The starting design is an 81-residue minibinder of three helices, which lays its first helix along a largely hydrophobic surface of the target, a DUF1396 domain-containing protein from Streptomyces. The structures here are models, so every effect on binding is a prediction and none is a measurement.

Target: MNPMYRTAAVTVLSGVLLCTTAACSSTDSADTATKPSASPSVSATTVEMDPVAAVQRAADKNEKITSLSYTMEGKVPGEGTISGDVAMSMDPFGMRMKMAGELEGEEQEIEILLTSEAMYMGGDEAAADPEMNGKRWLKFPMAALDDMAGKSGESPLGAMSSQLDRNPAAETASLTAAKDLKRVGEETVDGVKTTHYKGSVPLSAMKAALKGLDADTKKQRQKSLKAYEDLGIDKLTMDMWVDGDDRTKQVRTRATTDGGPLDMTIKFVDYNKPVEIKAPPASEVADLAEMMAGAEDGSDA

Starting design: SKSLILKLLIFLVVIIYALMPDDEDGDADEKERKAKFLQELKDAGKKIYENLVKKNKDPEENKKLKEQYEKLAKLVDKLKQ

Backbone model:
């Protein structure tokens, strides 16, 4: 009973993070795509009916983003729904995420700020909680995380930054391996005219597509594939909506998992619109280390 | 009823597990460092729980806090394997 619930909760949260962050890689697409986007004069005549070329152009277009904002909503393995919004800057690195969902039958909401120097968790619900004594954010300094992780290999900060530098739309490049990839038609998404593409990608096809990738990208994709296998996923059904500038407007990813259906929709709100991710005012911040020290100081009663 | 700080620690454990490397094909030191960090989050949770119980006089609330800490502890123990 408790072990099953803990496993389902961890799987749900990991699946969402892996679906939105770990499966993305824009690095290889970025290098390949730079020259084709520089030659707009003849682009319209021969490729508009080729779904593979259209998906590839959209994937390549993501290579040089400086910031991104998007919303997500859907079902993850287990029970209930999850929703959220994300804004991120690639340089300087930063991310704001607000997520809502059901955990243990209770609605939960969490806000996360991630800077190059610390992670802050909390938000409006934390500000109302007496435990926070009027503070709004609980701070976890990134330097302390790096010190605890040690020196060899990739640090926690490096791993998190590397995962979060990735455009969630980059996973759609795997659609080019779908044998059933097709153009569904034209659709309007949030007032934007798009073309809708759809396909199903077996994990075997995603594994075969690893050939030719650089070592770092291959390693990242292999971790994503292992996570999919651990969830019992054997194929992904993906829908992609691309606007008239070859920008991805919406992605829907579906799979059958051992814990139930995965069905996540990501809507992209802004590309390259400046996003400021700043540390909260110090007056709003509680430091975890200080709270732990207070417990040690006076607490043997 | 439930501690916000213990809840945030549980979320942090999941986030670190998902994002921090522990490559089974790679360096065994990565797995050991990840396990050490998860253990330190469990230890922090224990200290927070003990402080809350010492200050709280309601036995039913202390039972709920104990259950919440035990959830954090069991999650960390499972993920360190």
């Amino acid at each position: 009973m408790n072990p099953m619930y803990r496993t389902a909760a961890v799987t749900v949260l990991s699946g969402v993070l892996l679906c939105t962050t770990a499966a993305c890689s824009s690095t290889d697409s970025a290098d390949t795509a730079t020259k084709p986007s520089a030659s707009p004069s003849v682009s319209a005549t021969t490729v508009e009916m080729d779904p593979v070329a259209a998906v590839q152009r959209a994937a390549d277009k993501n290579e040089k983003i400086t910031s991104l904002s998007y919303t997500m909503e859907g079902k993850v393995p287990g029970e209930g729904t999850i929703s959220g919004d994300v804004a991120m800057s690639m340089d300087p690195f930063g991310m704001r995420m607000k997520m809502a969902g059901e955990l243990e039958g209770e609605e939960q909401e969490i806000e996360i700020l991630l800077t190059s120097e610390a992670m802050y968790m909390g938000g409006d619900e934390a500000a109302a909680d007496p435990e926070m004594n009027g503070k709004r954010w609980l701070k976890f300094p990134m330097a302390a995380l790096d010190d605890m992780a040690g020196k060899s290999g990739e640090s926690p900060l490096g791993a998190m930054s590397s995962q979060l530098d990735r455009n969630p739309a980059a996973e759609t490049a795997s659609l080019t391996a779908a044998k059933d990839l097709k153009r569904v038609g034209e659709e309007t998404v949030d007032g934007v005219k798009t073309t809708h593409y759809k396909g199903s990608v077996p994990l075997s096809a995603m594994k075969a597509a690893l050939k030719g990738l650089d070592a770092d990208t291959k390693k990242q994709r292999q971790k994503s594939l292992k996570a999919y296998e651990d969830l019992g996923i054997d194929k992904l059904t993906m829908d992609m909506w691309v606007d008239g500038d070859d920008r991805t407007k919406q992605v829907r990813t579906r799979a059958t998992t051992d814990g139930g259906p995965l069905d996540m929709t990501i809507k992209f709100v802004d590309y390259n619109k400046p996003v400021e991710i700043k540390a909260p005012p110090a007056s709003e911040v509680a430091d975890l280390a200080e709270m732990m020290a207070g417990a040690e100081d006076g607490s043997d009663a | 009823s439930k501690s916000l700080i213990l809840k945030l620690l549980i979320f942090l454990v999941v986030i670190i597990y998902a994002l921090m490397p522990d490559d089974e094909d790679g360096d065994a030191d990565e797995k050991e460092r990840k396990a050490k960090f998860l253990q330190e989050l469990k230890d922090a949770g224990k200290k927070i729980y003990e402080n809350l119980v010492k200050k709280n006089k309601d036995p039913e609330e202390n039972k709920k806090l104990k259950e919440q800490y035990e959830k954090l502890a069991k999650l960390v123990d499972k993920l360190k394997q």

On binder helix 1, Leu8, Phe11 and Leu12 cover a patch formed by the target's Ile110, Met121, Leu138 and Phe140. Near the binder's N-terminus, Ser3 and the backbone of Leu4 and Ile5 hydrogen-bond to target Glu131. In the loop after helix 1, Met20 rests on target Pro156. Helix 2 lies against the target's Leu145, Met148, Met291 and Met292, while helix 3 contributes little. Each mutant is made from and compared with the parent, the best design so far, and replacements always refer to the binder.

Asn51→Phe/Leu75→Ala ranks worse than the starting design. In helix 2, Phe51 sits on target Ala295 just as Asn51 does, so the large ring finds no new partner. In helix 3, position 75 only grazes the target with either side chain. Shortening the leucine may weaken the binder's own packing, but the contacts leave the loss unexplained.

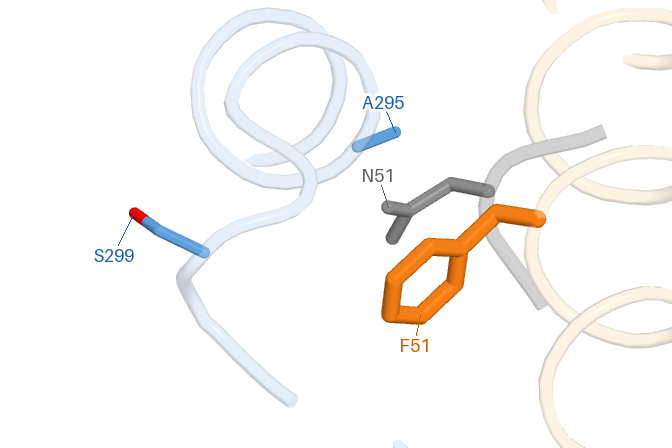
Asn51→Phe beside target Ala295 and Ser299, with the old side chain in gray, the new one in orange and target residues in blue. Only one of the repeated predictions is pictured each time, with dashes for its possible hydrogen bonds; only those that persist from model to model count as bonds in the text.

Val14→Glu/Met20→Tyr is a predicted gain. Where Met20 touches target Pro156, Tyr20 lies against Met148 and Ala149, a nonpolar surface suited to a broad ring. In helix 1, position 14 moves from target Leu13 to Arg6 and Val10. The binder also shifts, bringing its Leu9 onto target Leu288, Ile16 onto Met148 and Pro21 onto Lys223. The gain may come from this wider packing and cannot be assigned to either replacement alone. This mutant becomes the parent.

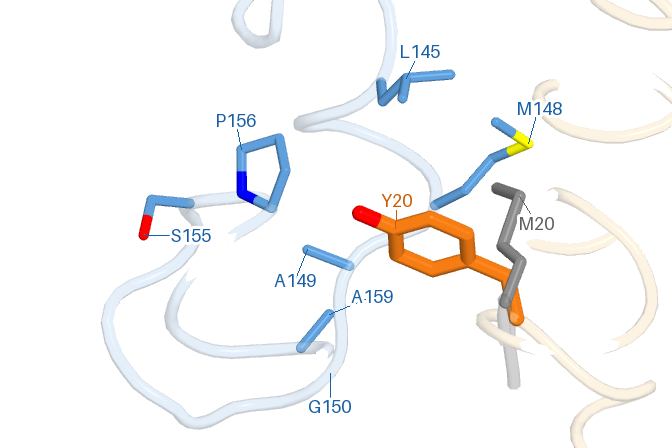
Met20→Tyr among target residues including Met148, Ala149 and Pro156.

Arg33→Glu/Asn51→Phe is expected to hurt. Arg33, in helix 2, lies against target Asp147. Glu33 keeps that neighbor and adds Met148, but now sets one acid beside another. Phe51 touches target Ala295 and cannot make the hydrogen bond that the parent's Asn51 donates to the Met292 backbone. As the binder moves, its Lys7 gains a salt bridge to target Glu106, while Ile5 leaves target Met291 and Ala44 leaves Leu288. Either replacement could be responsible.

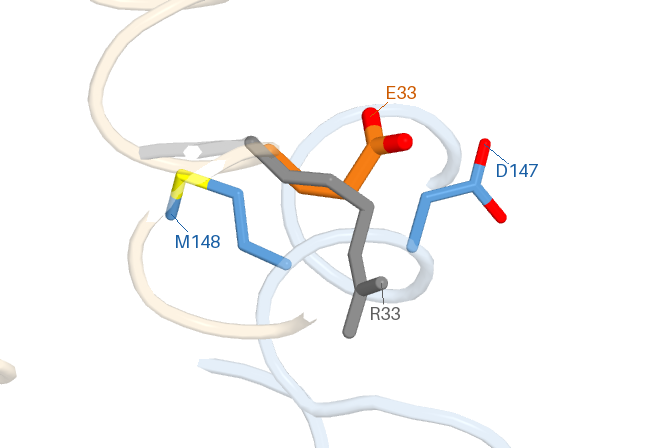
Arg33→Glu next to target Asp147 and Met148.

Ser3→Met/Asp22→Glu brings a large predicted loss. The Ser3 hydroxyl hydrogen-bonds to target Glu131, whereas methionine has no such donor and only brushes Glu106 and Glu131. Loop position 22 has no lasting target contact as either acid. The binder settles differently and, despite some new contacts, its Leu9 comes off target Phe140 and Ile48 off Met292. The missing serine bond is the likelier cause, perhaps because it helps fix the start of helix 1.

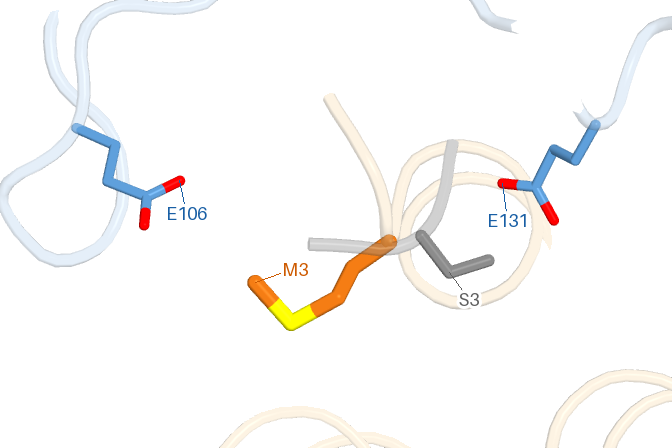
Ser3→Met near target Glu106 and Glu131.

Ile5→Tyr/Ala44→Asn is predicted to destabilize the complex. Tyr5 keeps the backbone bond to target Glu131 and the contacts with Leu138 and Met291, but trades packing on Glu131 for Leu288. In helix 2, Ala44 fits against target Leu288 and Met292, and the larger, polar Asn44 retains only Met292. Binder Leu9 also loses target Phe140 and Leu288, suggesting that added bulk disturbs a closely packed region.

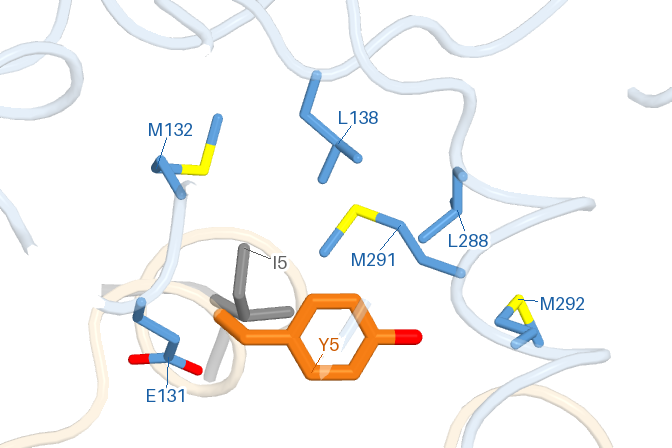
Ile5→Tyr with target Glu131, Met132, Leu138, Leu288, Met291 and Met292.

Lys7→Arg/Lys55→Glu ranks about level with the parent. In helix 1, Lys7 hydrogen-bonds to the backbone of target Glu109, while Arg7 lies on Gln108 and forms a salt bridge with Glu125. One polar interaction may simply make up for the other. Position 55, in helix 2, hardly reaches the target with either charge. Neither replacement is kept.

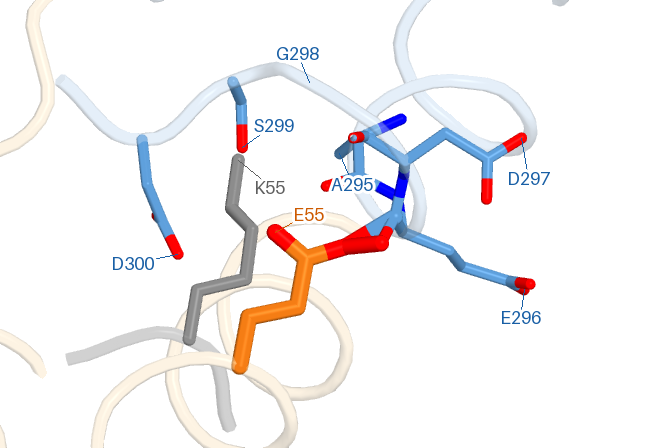
Lys55→Glu alongside the target stretch from Ala295 to Asp300.

For Leu12→Asp/Asp25→Ile, the prediction is a loss. Leu12 spans target Met121 and Phe140, but Asp12 reaches only Phe140 and puts a charge on a hydrophobic surface, where shedding water is probably costly. In the loop, Ile25 gives up only a glancing contact with target Lys219. Binder Leu19 gains a backbone bond to target Lys223, but Leu9 and Ala44 lose their contacts with target Phe140 and Leu288, respectively.

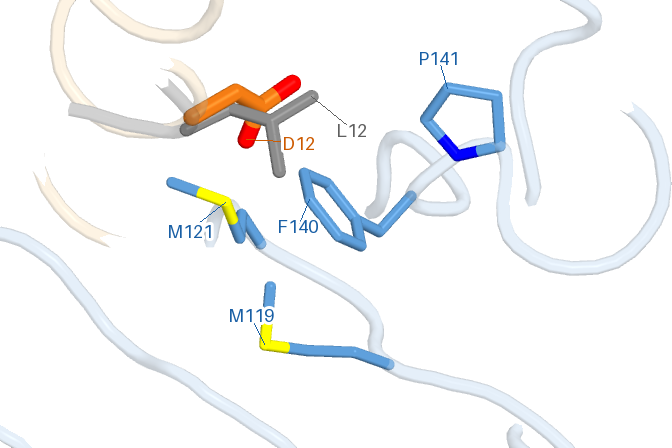
Leu12→Asp facing target Met119, Met121, Phe140 and Pro141.

Lys2→Asn/Leu4→Asn ranks far worse. The salt bridge from Lys2 to target Glu106 disappears. Leu4, at the start of helix 1, packs against target Ala126, Asp129 and Met132 while its backbone bonds to Glu131. Asn4 instead makes hydrogen bonds with target Glu125 and Asp129. The binder shifts, making some new contacts but separating Leu9 from target Phe140, Ala44 from Leu288 and Lys47 from Met292. The new polar bonds seem a poor exchange for the charge pair and leucine packing together.

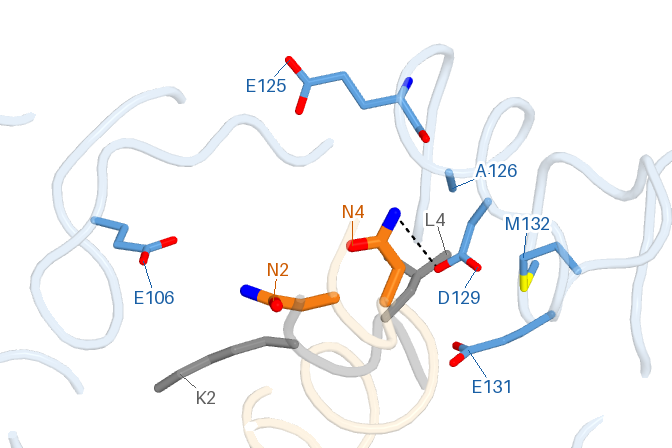
Lys2→Asn and Leu4→Asn with target residues including Glu106, Asp129, Glu131 and Met132.

Ile5→Ala/Lys54→Glu is expected to hurt binding. Ala5 preserves the backbone bond to target Glu131 but is too short for the isoleucine's packing on Glu131, Leu138 and Met291. Position 54, in helix 2, stays clear of the target before and after, which points to the lost packing as the probable cause.

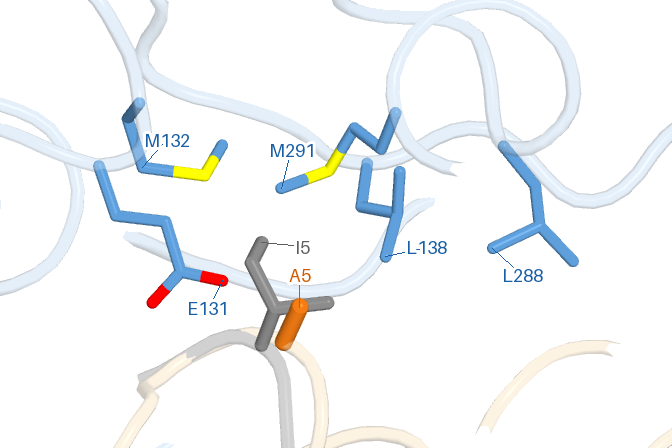
Ile5→Ala near target Glu131, Leu138 and Met291.

With Ile5→Tyr/Glu14→Ala, the complex is predicted to be less stable. Here Tyr5 touches target Glu131, Met132 and Met291 but leaves Leu138, and Ala14 gives up target Arg6 and Val10. Binder Leu19 gains target Ala159, yet Leu9 again loses Phe140 and Leu288, and Ala44 loses Leu288. Both tyrosine mutants displace Leu9 and the alanine mutant loses packing, so position 5 appears to suit an intermediate size, though it is never changed alone.

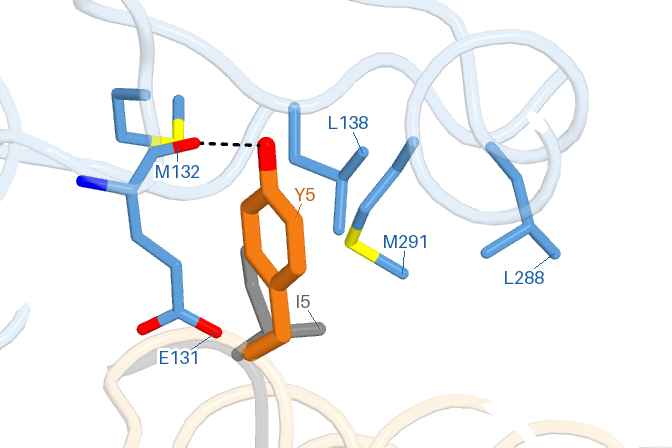
Ile5→Tyr amid target Glu131, Met132, Leu138, Leu288 and Met291.

Leu12→Val/Leu75→Lys ranks worse. Val12 still meets target Met121 and Phe140, and Lys75 reaches target Tyr5, where the parent's leucine has no stable contact. The binder shifts and its Ile15 picks up target Leu13. These contacts do not account for the loss. Valine may fill the patch less well or favor the helix less, or lysine may unsettle helix 3.

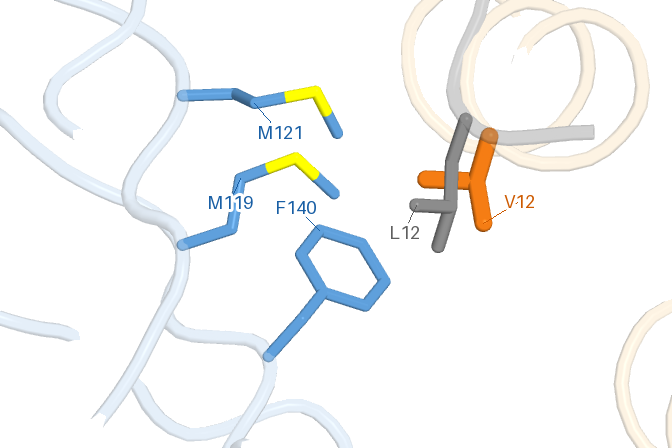
Leu12→Val against target Met119, Met121 and Phe140.

Glu14→Met/Leu52→His is predicted to be roughly neutral. Position 14 exchanges target Arg6 and Val10 for Ala8 and Ala9, and His52 in helix 2 rests on target Glu131, which leucine only skims. Binder Ala18 and Lys71 gain target Leu13 and Tyr5, while Leu9 loses Leu288. Glutamate does not seem essential at position 14, and the parent is retained.

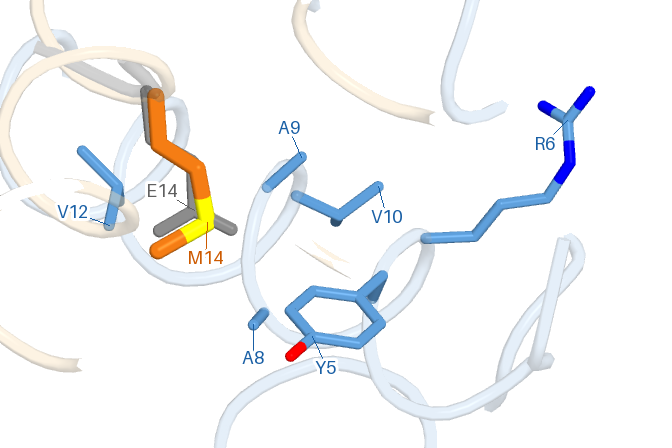
Glu14→Met near target Arg6, Ala8, Ala9 and Val10.

Leu8→Tyr/Glu30→Gln is predicted to stabilize the complex. Leu8 touches target Met121 and Leu138 in the parent, and Tyr8 keeps both while extending to Ile110 and Gly122. Glycine has no side chain, which plausibly leaves room for the ring. In helix 2, Gln30 comes faintly into contact with target Met148, Ala149 and Gly153, where Glu30 has no steady partner. Binder Leu19 also gains target Ala159. Broader coverage by the tyrosine is the more evident explanation, although removing a charge may contribute. Both replacements pass into the new parent.

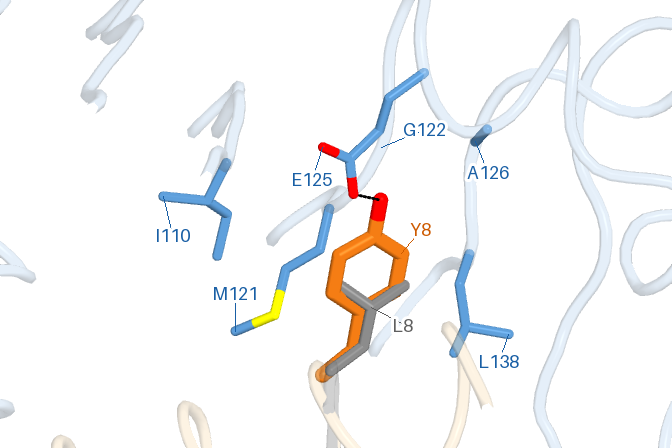
Leu8→Tyr with target residues including Ile110, Met121, Gly122 and Leu138.

Leu12→Asn/Tyr20→Phe gives a predicted loss. Asn12 stays against target Met121 and Phe140 but offers them a polar amide. In this parent, Tyr20 packs on target Met148, Ala149 and Pro156 and hydrogen-bonds to the backbone of Glu154 and Ser155. Phe20, lacking the hydroxyl, keeps only Met148. Binder Leu19 slips off target Ala159, while Arg33 and Lys78 gain target Asp147 and Met4. The hydroxyl may hold the ring against the target loop, but its effect cannot be separated from the change at position 12.

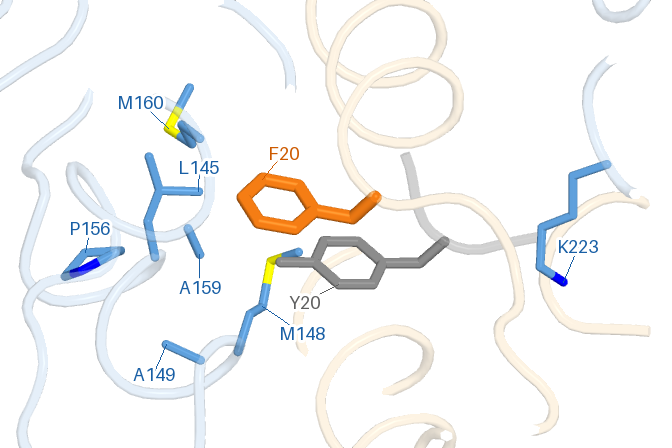
Tyr20→Phe near target residues including Met148, Ala149 and Pro156.

The best design is therefore Leu8→Tyr/Val14→Glu/Met20→Tyr/Glu30→Gln. It ranks far better than the start, and its interface is predicted with confidence.

Final design: SKSLILKYLIFLVEIIYALYPDDEDGDADQKERKAKFLQELKDAGKKIYENLVKKNKDPEENKKLKEQYEKLAKLVDKLKQ

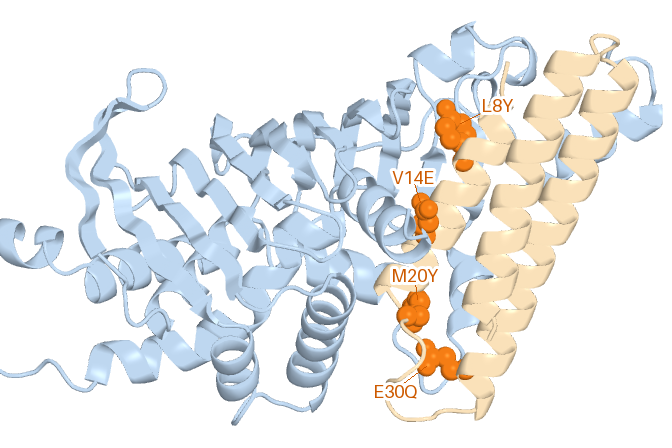
The final complex, with the target in pale blue, the binder in pale orange and the side chains that differ from the start as orange spheres.

For this target, the predictions favor a helix that covers the hydrophobic strand surface and is secured at both ends. At the binder's N-terminus, they favor Lys2 paired with target Glu106, a small hydrogen-bond donor at position 3 for Glu131, and mid-sized aliphatic side chains at positions 4 and 5. In the middle, they favor tyrosine at position 8 over target Ile110, Met121 and Leu138, and leucine at position 12 on Met121 and Phe140, with binder Leu9 seated on target Phe140 and Leu288. At the far end, they favor tyrosine at position 20, its ring on target Met148 and Pro156 and its hydroxyl toward the loop backbone. Binder Phe37, Ala44 and Ile48 add nonpolar packing from helix 2, while positions 7, 14, 52 and 55 appear more tolerant.

With the caution that every replacement is judged as one of a pair, the models argue against polar side chains at binder positions 4, 12 and 44, methionine at 3, and a much smaller or larger residue at 5. They also disfavor an acid facing target Asp147 and a ring at position 51 with little to pack against.